# Fitting a minibinder to a bacterial acyl-CoA thioester hydrolase

The surface this binder covered on a bacterial acyl-CoA thioester hydrolase combined a helical face, an exposed strand edge and a loop carrying a phenylalanine. The binder, 63 residues long, met it with a helix and a small sheet. All structures and binding outcomes here were computed, and none was checked by experiment.

Target sequence: MSDYWHQHNLRVQYKDTDQMGVVHHGNYITWFEVARIEWMRNSGMNYRHMEELGLLLPVLDVNVSYIKSAKFDDCVALFTKVASFSPVRLEFYYEARKITEEEFHKKGEGIKEPFGDLLAKGTTKHMWVNQDFKPARLHKVAPEILQMLEKTARVPH

Starting binder: MSEEARRRYERGIRIAERVARALRSRGVELSEPIPIETDYGLLMVIYEFKKTGKILILTFPLN

A model of the two together, with the target as the first chain:
Amino acid sequence: MSDYWHQHNLRVQYKDTDQMGVVHHGNYITWFEVARIEWMRNSGMNYRHMEELGLLLPVLDVNVSYIKSAKFDDCVALFTKVASFSPVRLEFYYEARKITEEEFHKKGEGIKEPFGDLLAKGTTKHMWVNQDFKPARLHKVAPEILQMLEKTARVPH
Amino acid sequence: MSEEARRRYERGIRIAERVARALRSRGVELSEPIPIETDYGLLMVIYEFKKTGKILILTFPLN
Repeated sequence: MSDYWHQHNLRVQYKDTDQMGVVHHGNYITWFEVARIEWMRNSGMNYRHMEELGLLLPVLDVNVSYIKSAKFDDCVALFTKVASFSPVRLEFYYEARKITEEEFHKKGEGIKEPFGDLLAKGTTKHMWVNQDFKPARLHKVAPEILQMLEKTARVPH
Repeated sequence: MSEEARRRYERGIRIAERVARALRSRGVELSEPIPIETDYGLLMVIYEFKKTGKILILTFPLN
């Protein structure tokens, strides 16, 4: 089973909301991308090395289900885990959840099971490519990244 | 914005332009880019595939 959920906390800022103080739906895509970056950093991703290889990980598919509104100054935890991977593809699950001020101020980031009031769920699907948007196979171009995923994502094959 | 953040922004834009140019040379119709920033520089560049309306997101975690 895959238990490597990473928690990343944020507080809803005014720029994230409409005139009524409600979070714009498109902000969840930005939030999930930040959360994925934090997941990868915590898994040992060396982004400088990825840049040196000319390796990119574009999003090619996004699905978001919006459950409840978030408002200015809400405390939000973003939970991220790997859904699946191969030498060329990577898929993530996300949950955005409203948490209390106390939960927000605990040492609340890191490897944790999701908790709090569900705001949104999402998935992103990615493919490893070079800067000419041609597939890059990790087992050939970056076997150390593939090994990192095998070690930390812990996804059933 | 610091000089370092500006250089990271410009590098991300150049990479996105290279990707878009490569796709366009293969006949793919893309929108103009939509850059999304944080306080620390460029986070991502979004394109729309004009024929399908689907999106492409290039993310730049180099801050």

In the starting model, the binder's third strand paired with the target's strand edge through a backbone hydrogen bond from binder Ile57 to target Val59. The binder's helix lay against the target's Gln131–Phe133 loop. Each trial made swaps in the parent, meaning the best design up to that point.

## The sheet against the target's helical face

Trial 1 tested L43Q with P61N, and the result was a far looser predicted binder than the parent. Binder Leu43 had rested on target Val34, and binder Pro61 on target Ile37 and Tyr47. The variant could not be placed reliably on the target. Polar amides probably made poor partners for these greasy side chains, though either swap could have been responsible. Both were dropped.

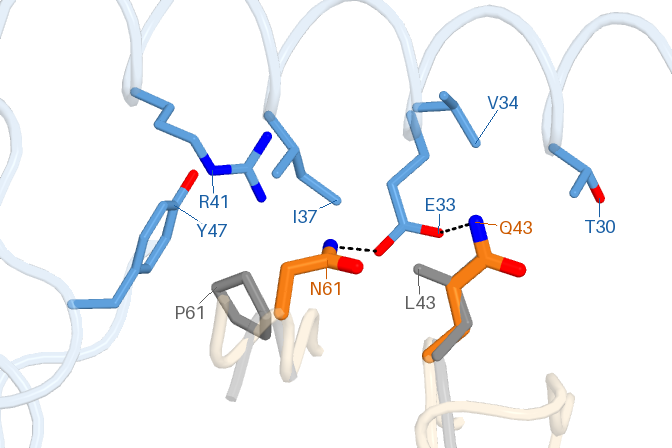
P61N and L43Q near target Val34, Ile37 and Tyr47, with old side chains gray, new ones orange and target residues blue. Here and below, any dashes link polar atoms that lie close in one sampled model; the discussion ignores those that don't recur across predictions.

After V19Q and T59Y in trial 2, the binder was predicted to hold on far more loosely than the parent. Binder Val19 had touched target Gln131 and Phe133, while binder Thr59 had hydrogen-bonded to target Glu33 and leaned on Ile37. No dependable pose emerged. Tyrosine may have been too large for the threonine's space, or glutamine too polar for the valine's. The parent stayed.

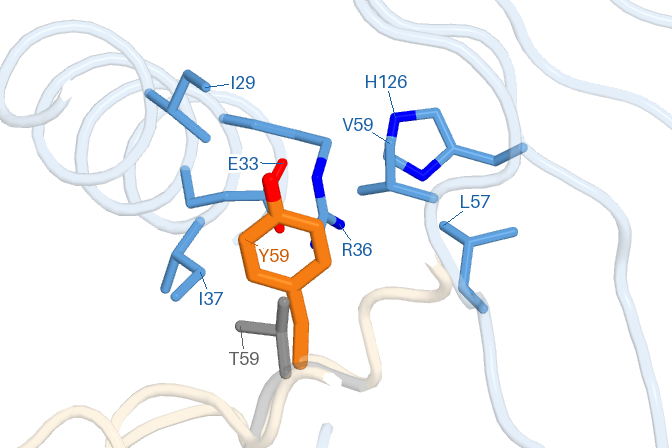
T59Y laid onto the parent's pose, among target Glu33, Arg36 and Ile37.

## The strand edge and the binder's loop

In trial 3, variant D39P/L58F behaved in the model as a greatly improved binder. Binder Asp39 had lacked a steady partner, whereas Pro39 met target Lys15. Binder Phe58 kept the leucine's contact with target Pro58 and also reached target Leu56. Nearby, binder Thr38 settled on target Thr30, and binder Tyr40 on target Leu10 and Gln13, which suggested a better-seated loop. Neither swap was tested alone, and both went into the new parent.

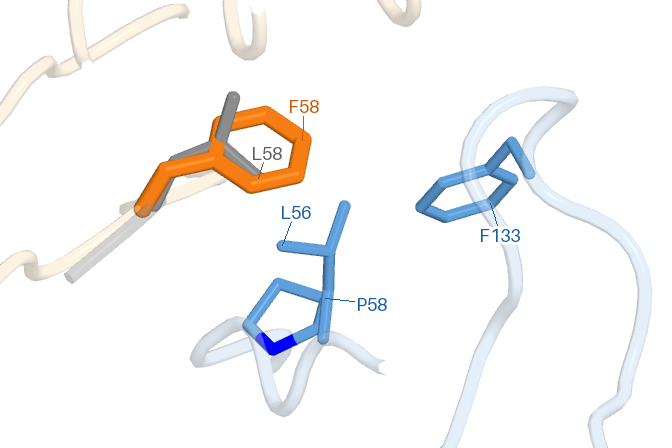
L58F beside target Leu56, Pro58 and Phe133.

The prediction for trial 4 was that the I57K/F58L variant bound far less strongly than the parent. Binder Ile57 had supplied both the backbone pairing and side-chain packing at target Val59, and binder Phe58 had covered target Leu56 and Pro58. The variant found no convincing placement. Since the starting design had docked with Leu58, the likelier cause was the lysine, a charge in a hydrophobic site. Neither swap was kept.

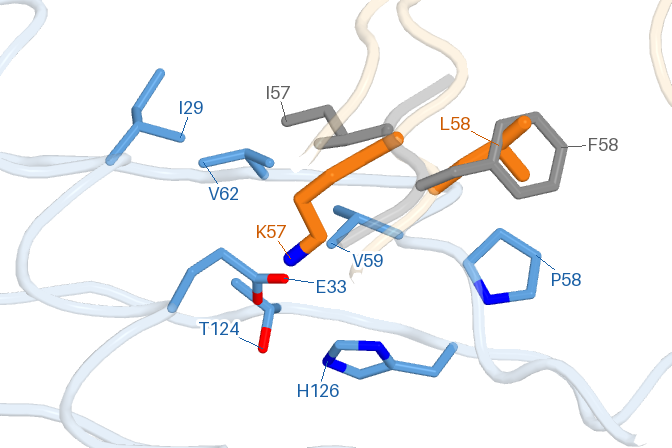
I57K and F58L laid onto the parent's pose, near target Ile29, Pro58 and Val59.

Trial 5 evaluated E37V with I55P and gave a tighter predicted binder than the parent. Binder Ile55 had only grazed target Val59 and Leu60, but Pro55 sat against target Leu60 and Asp61, and binder Lys54 gained a salt bridge to that aspartate. Binder Val37 just brushed target Lys15, where Glu37 had made no lasting contact. The compact proline ring may have fitted the strand edge better, although the valine could also have contributed. Both swaps were carried forward.

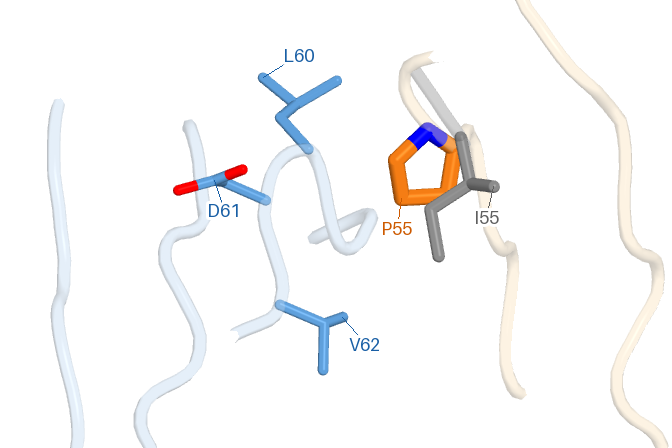
I55P alongside target Leu60, Asp61 and Val62.

## The Phe133 loop and the neighbouring sheet

After V19Y and L56F in trial 6, the modelled grip was far looser than the parent's. Binder Tyr19 kept target Phe133 but traded Gln131 for Val129. Binder Phe56 kept target Pro58 but traded Phe133 for Leu60. Binder Ile15 and Arg18 also came off target Gln131, and the arginine lost its salt bridge to target Asp132. The added bulk plausibly pushed the helix away from the loop, and the parent was retained.

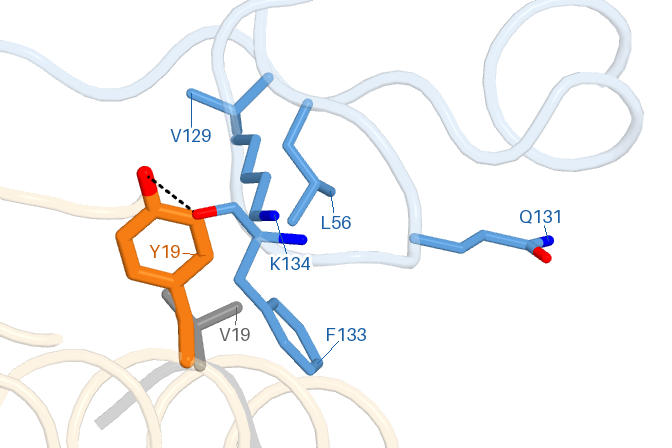
V19Y among target Val129, Gln131 and Phe133.

Variant L42A/P55E, in trial 7, was computed to be a severely compromised binder. Binder Leu42 had covered target Val34 and Ile37, whereas alanine scarcely reached Ile37. Binder Glu55 only skimmed the strand edge where proline had nestled, and binder Tyr40 lost target Gln13 and Asp16. Thinner packing and a new acid near target Asp61 could each have hurt. The pair was discarded.

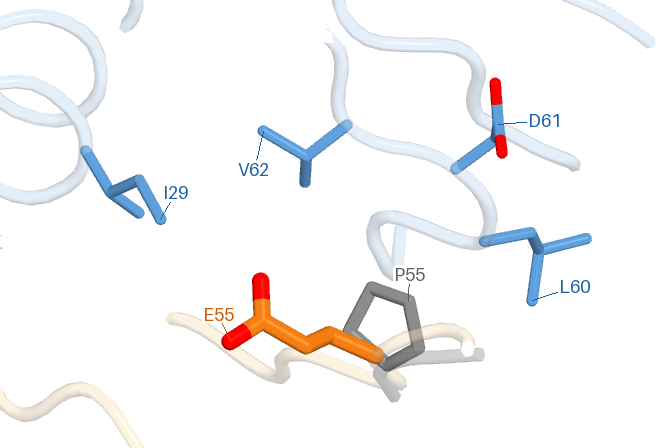
P55E near target Ile29, Leu60, Asp61 and Val62.

In trial 8, the model suggested that the L23F/T38H variant bound far less strongly than the parent. Binder Phe23 still met target Phe133, and binder His38 still met target Thr30. The losses came next door, as binder Ala22 left target Asp132 and binder Tyr40 stopped packing against target Gln13 and Asp16. The larger rings may have displaced their neighbours. The parent stood.

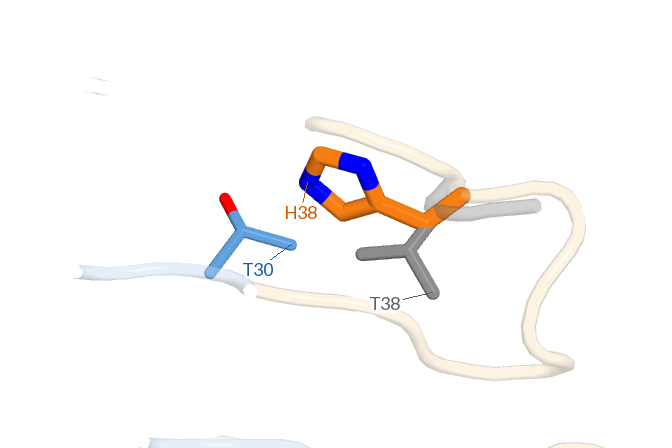
T38H next to target Thr30.

Trial 9 combined R26E with F58L, and the predicted binding was about as tight as the parent's. Binder Arg26 had hydrogen-bonded to the backbone of target Asp132 and Phe133, but sat near the like charge of target Lys134. Glutamate exchanged those bonds for a salt bridge to the lysine, perhaps an even trade. Binder Leu58 kept target Pro58 and gave up target Leu56. Its tolerance here cast further suspicion on I57K in trial 4. Neither swap was adopted.

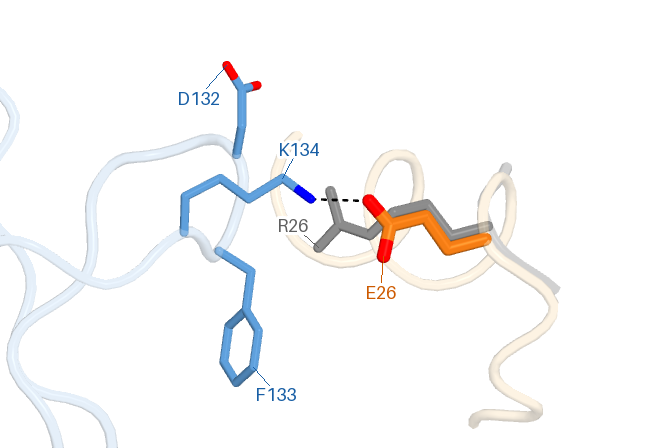
R26E beside target Asp132, Phe133 and Lys134.

After V19A and S25E in trial 10, the binder was expected to hold on about as tightly as the parent. Binder Ala19 lost target Gln131 but still touched Phe133, which binder Phe58 now reached too, possibly making up the difference. Binder position 25 had no steady partner as either serine or glutamate. The parent was unchanged.

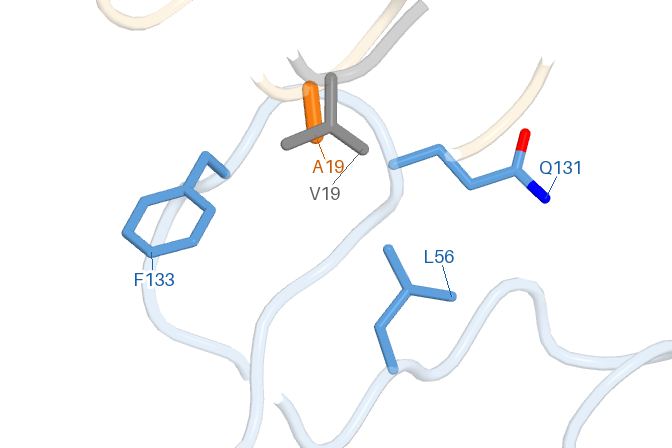
V19A facing target Leu56, Gln131 and Phe133.

## The Gln13 patch and the surface around target Pro58

Trial 11's variant, S25E/P39S, behaved in the model as roughly the parent's equal. Binder Pro39, which in this parent rested on target Gln13, gave way to a serine that hydrogen-bonded to the same residue. Binder Tyr40 lost its own contact with that glutamine, and binder Glu25 again found no partner. Proline itself thus seemed dispensable, so removing the aspartate may have been what counted at this position in trial 3. The swaps were not kept.

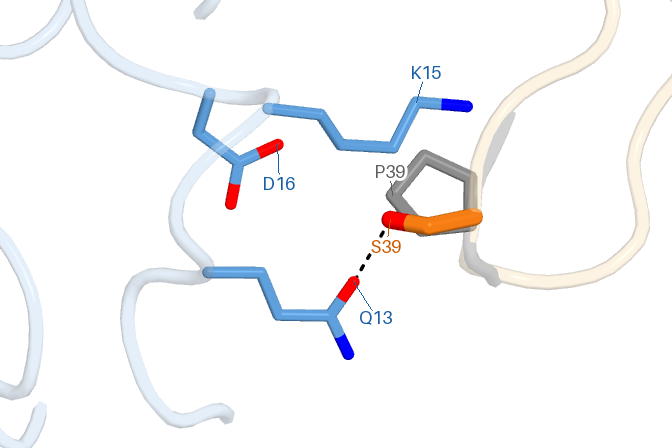
P39S near target Gln13, Lys15 and Asp16.

From the prediction in trial 12, the I15H/L56W variant appeared to bind far less strongly than the parent. Binder Ile15 had fitted against target Leu56 and Gln131, which histidine hardly touched. Binder Trp56 retained target Pro58 and Phe133 and added Leu60, while binder Tyr40 lost target Gln13. Both variants with an aromatic at binder position 56 had now fared badly, hinting at crowding, but each also carried a helix swap that could explain the loss. The parent remained.

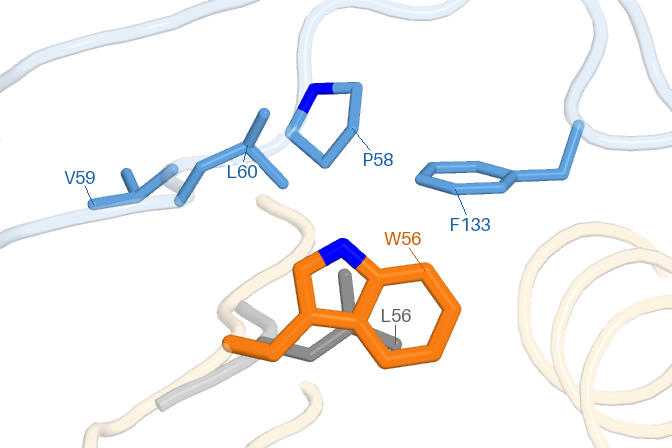
L56W among target Pro58, Val59, Leu60 and Phe133.

Trial 13 examined R8A with F58V, and the computed binding was about as tight as the parent's. Binder Ala8 gave up the arginine's salt bridge to target Glu51, but also escaped the like charge of target Arg48, so the effects may have cancelled. Binder Val58 lost target Leu56 and only brushed Pro58. The contacts did not explain why this cost so little. Neither swap went forward.

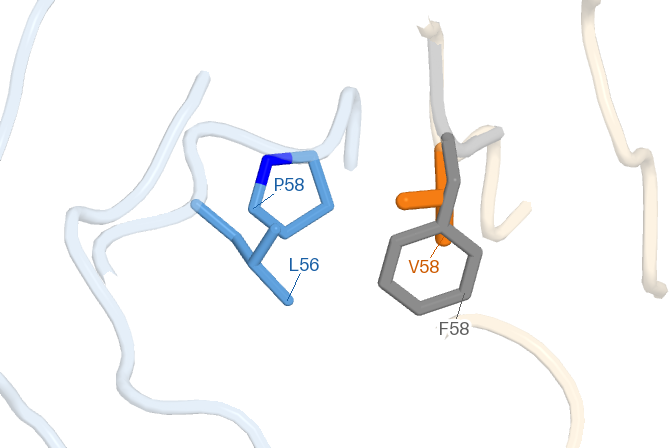
F58V beside target Leu56 and Pro58.

After A22G and L23V in trial 14, the binder's predicted hold was looser than the parent's. Binder Gly22 lost the alanine's contact with target Asp132. Binder Val23 stayed on target Phe133, joined by binder Phe49. Glycine and valine both favor helices less than the residues they replaced, so a less stable helix may have added to the lost contact. Both were set aside.

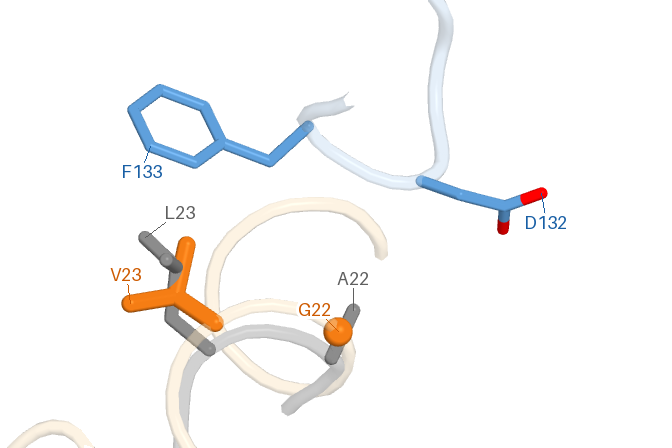
L23V and A22G against target Asp132 and Phe133.

## Target Trp31, Val34 and Tyr47

In trial 15, variant Y40L/L42F was modelled as a compromised binder. Binder Tyr40 had nestled among target Leu10, Gln13, Asp16, Trp31 and Val34, hydrogen-bonding to Asp16 and Trp31. Leucine, lacking both ring and hydroxyl, kept only Val34. Binder Phe42 held target Val34 and Ile37 and added Glu33, which apparently did not make up for the tyrosine. The parent was kept.

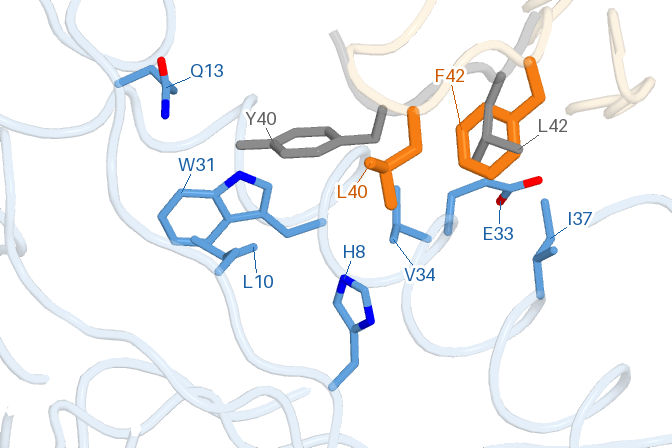
Y40L and L42F among target Leu10, Gln13, Trp31, Val34 and Ile37.

Trial 16 predicted that the P61R/N63T variant bound far less strongly than the parent. Binder Pro61 had lain against target Tyr47, while binder Asn63 had only grazed target Arg41. As in trial 1, a variant lacking this proline had no trustworthy pose. Losing its compact ring or backbone restraint could explain both results, though neither trial isolated it. These swaps were dropped.

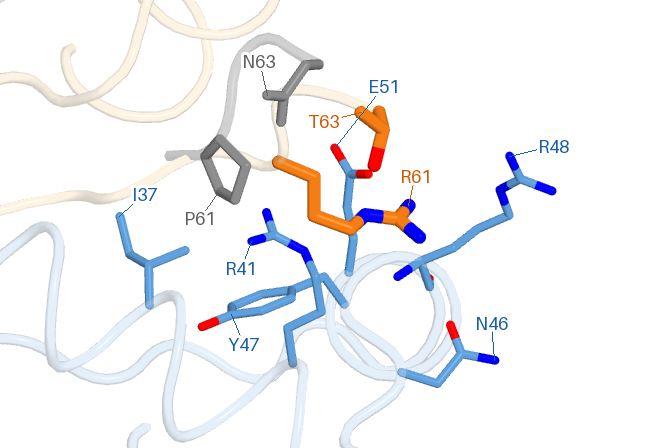
P61R and N63T near target Arg41, Tyr47 and Arg48.

## The whole interface

The best design was the one from trial 5, carrying E37V, D39P, I55P and L58F. Its modelled interface was confident, and its predicted binding was far better than the starting design's.

Final binder: MSEEARRRYERGIRIAERVARALRSRGVELSEPIPIVTPYGLLMVIYEFKKTGKPLIFTFPLN

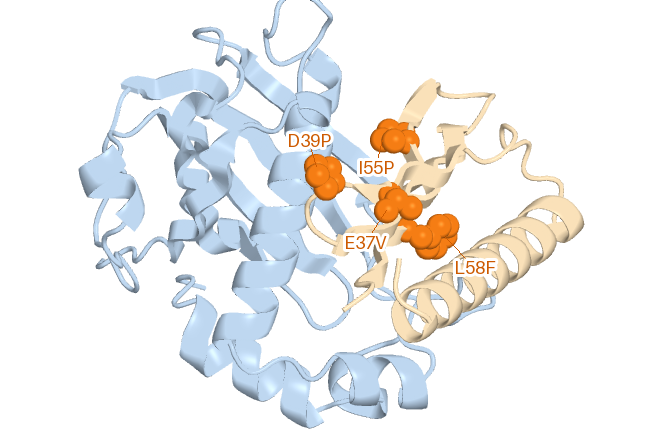
The final complex, with the target pale blue, the binder pale orange and the side chains changed from the start as orange spheres.

Along the target's strand edge and helical face, the predictions favored a snug, mostly nonpolar binder sheet. That meant binder Ile57 paired with target Val59, binder Pro55 and Lys54 at target Asp61, and a small hydrogen-bonding Thr59 at target Glu33. It also meant keeping binder Pro61 and the leucines at 42, 43 and 56. In the binder's loop, they favored Tyr40, able both to pack and to hydrogen-bond at target Asp16 and Trp31, with proline or serine before it.

Against the target's Phe133 loop, the preferred binder helix carried modest hydrophobic side chains: Ile15, valine or alanine at 19, Ala22 and Leu23, with Arg18 bridging to target Asp132. Binder positions 8, 25 and 26 tolerated the swaps tried, and 58 accepted phenylalanine, leucine or valine.

Because the swaps came in pairs, these position-by-position preferences remained inferences. Taken together, the predictions argued against polar or charged residues on the hydrophobic contacts, glycine in the helix, and larger rings at binder positions 19, 23, 38, 56 and 59, where smaller side chains already fitted.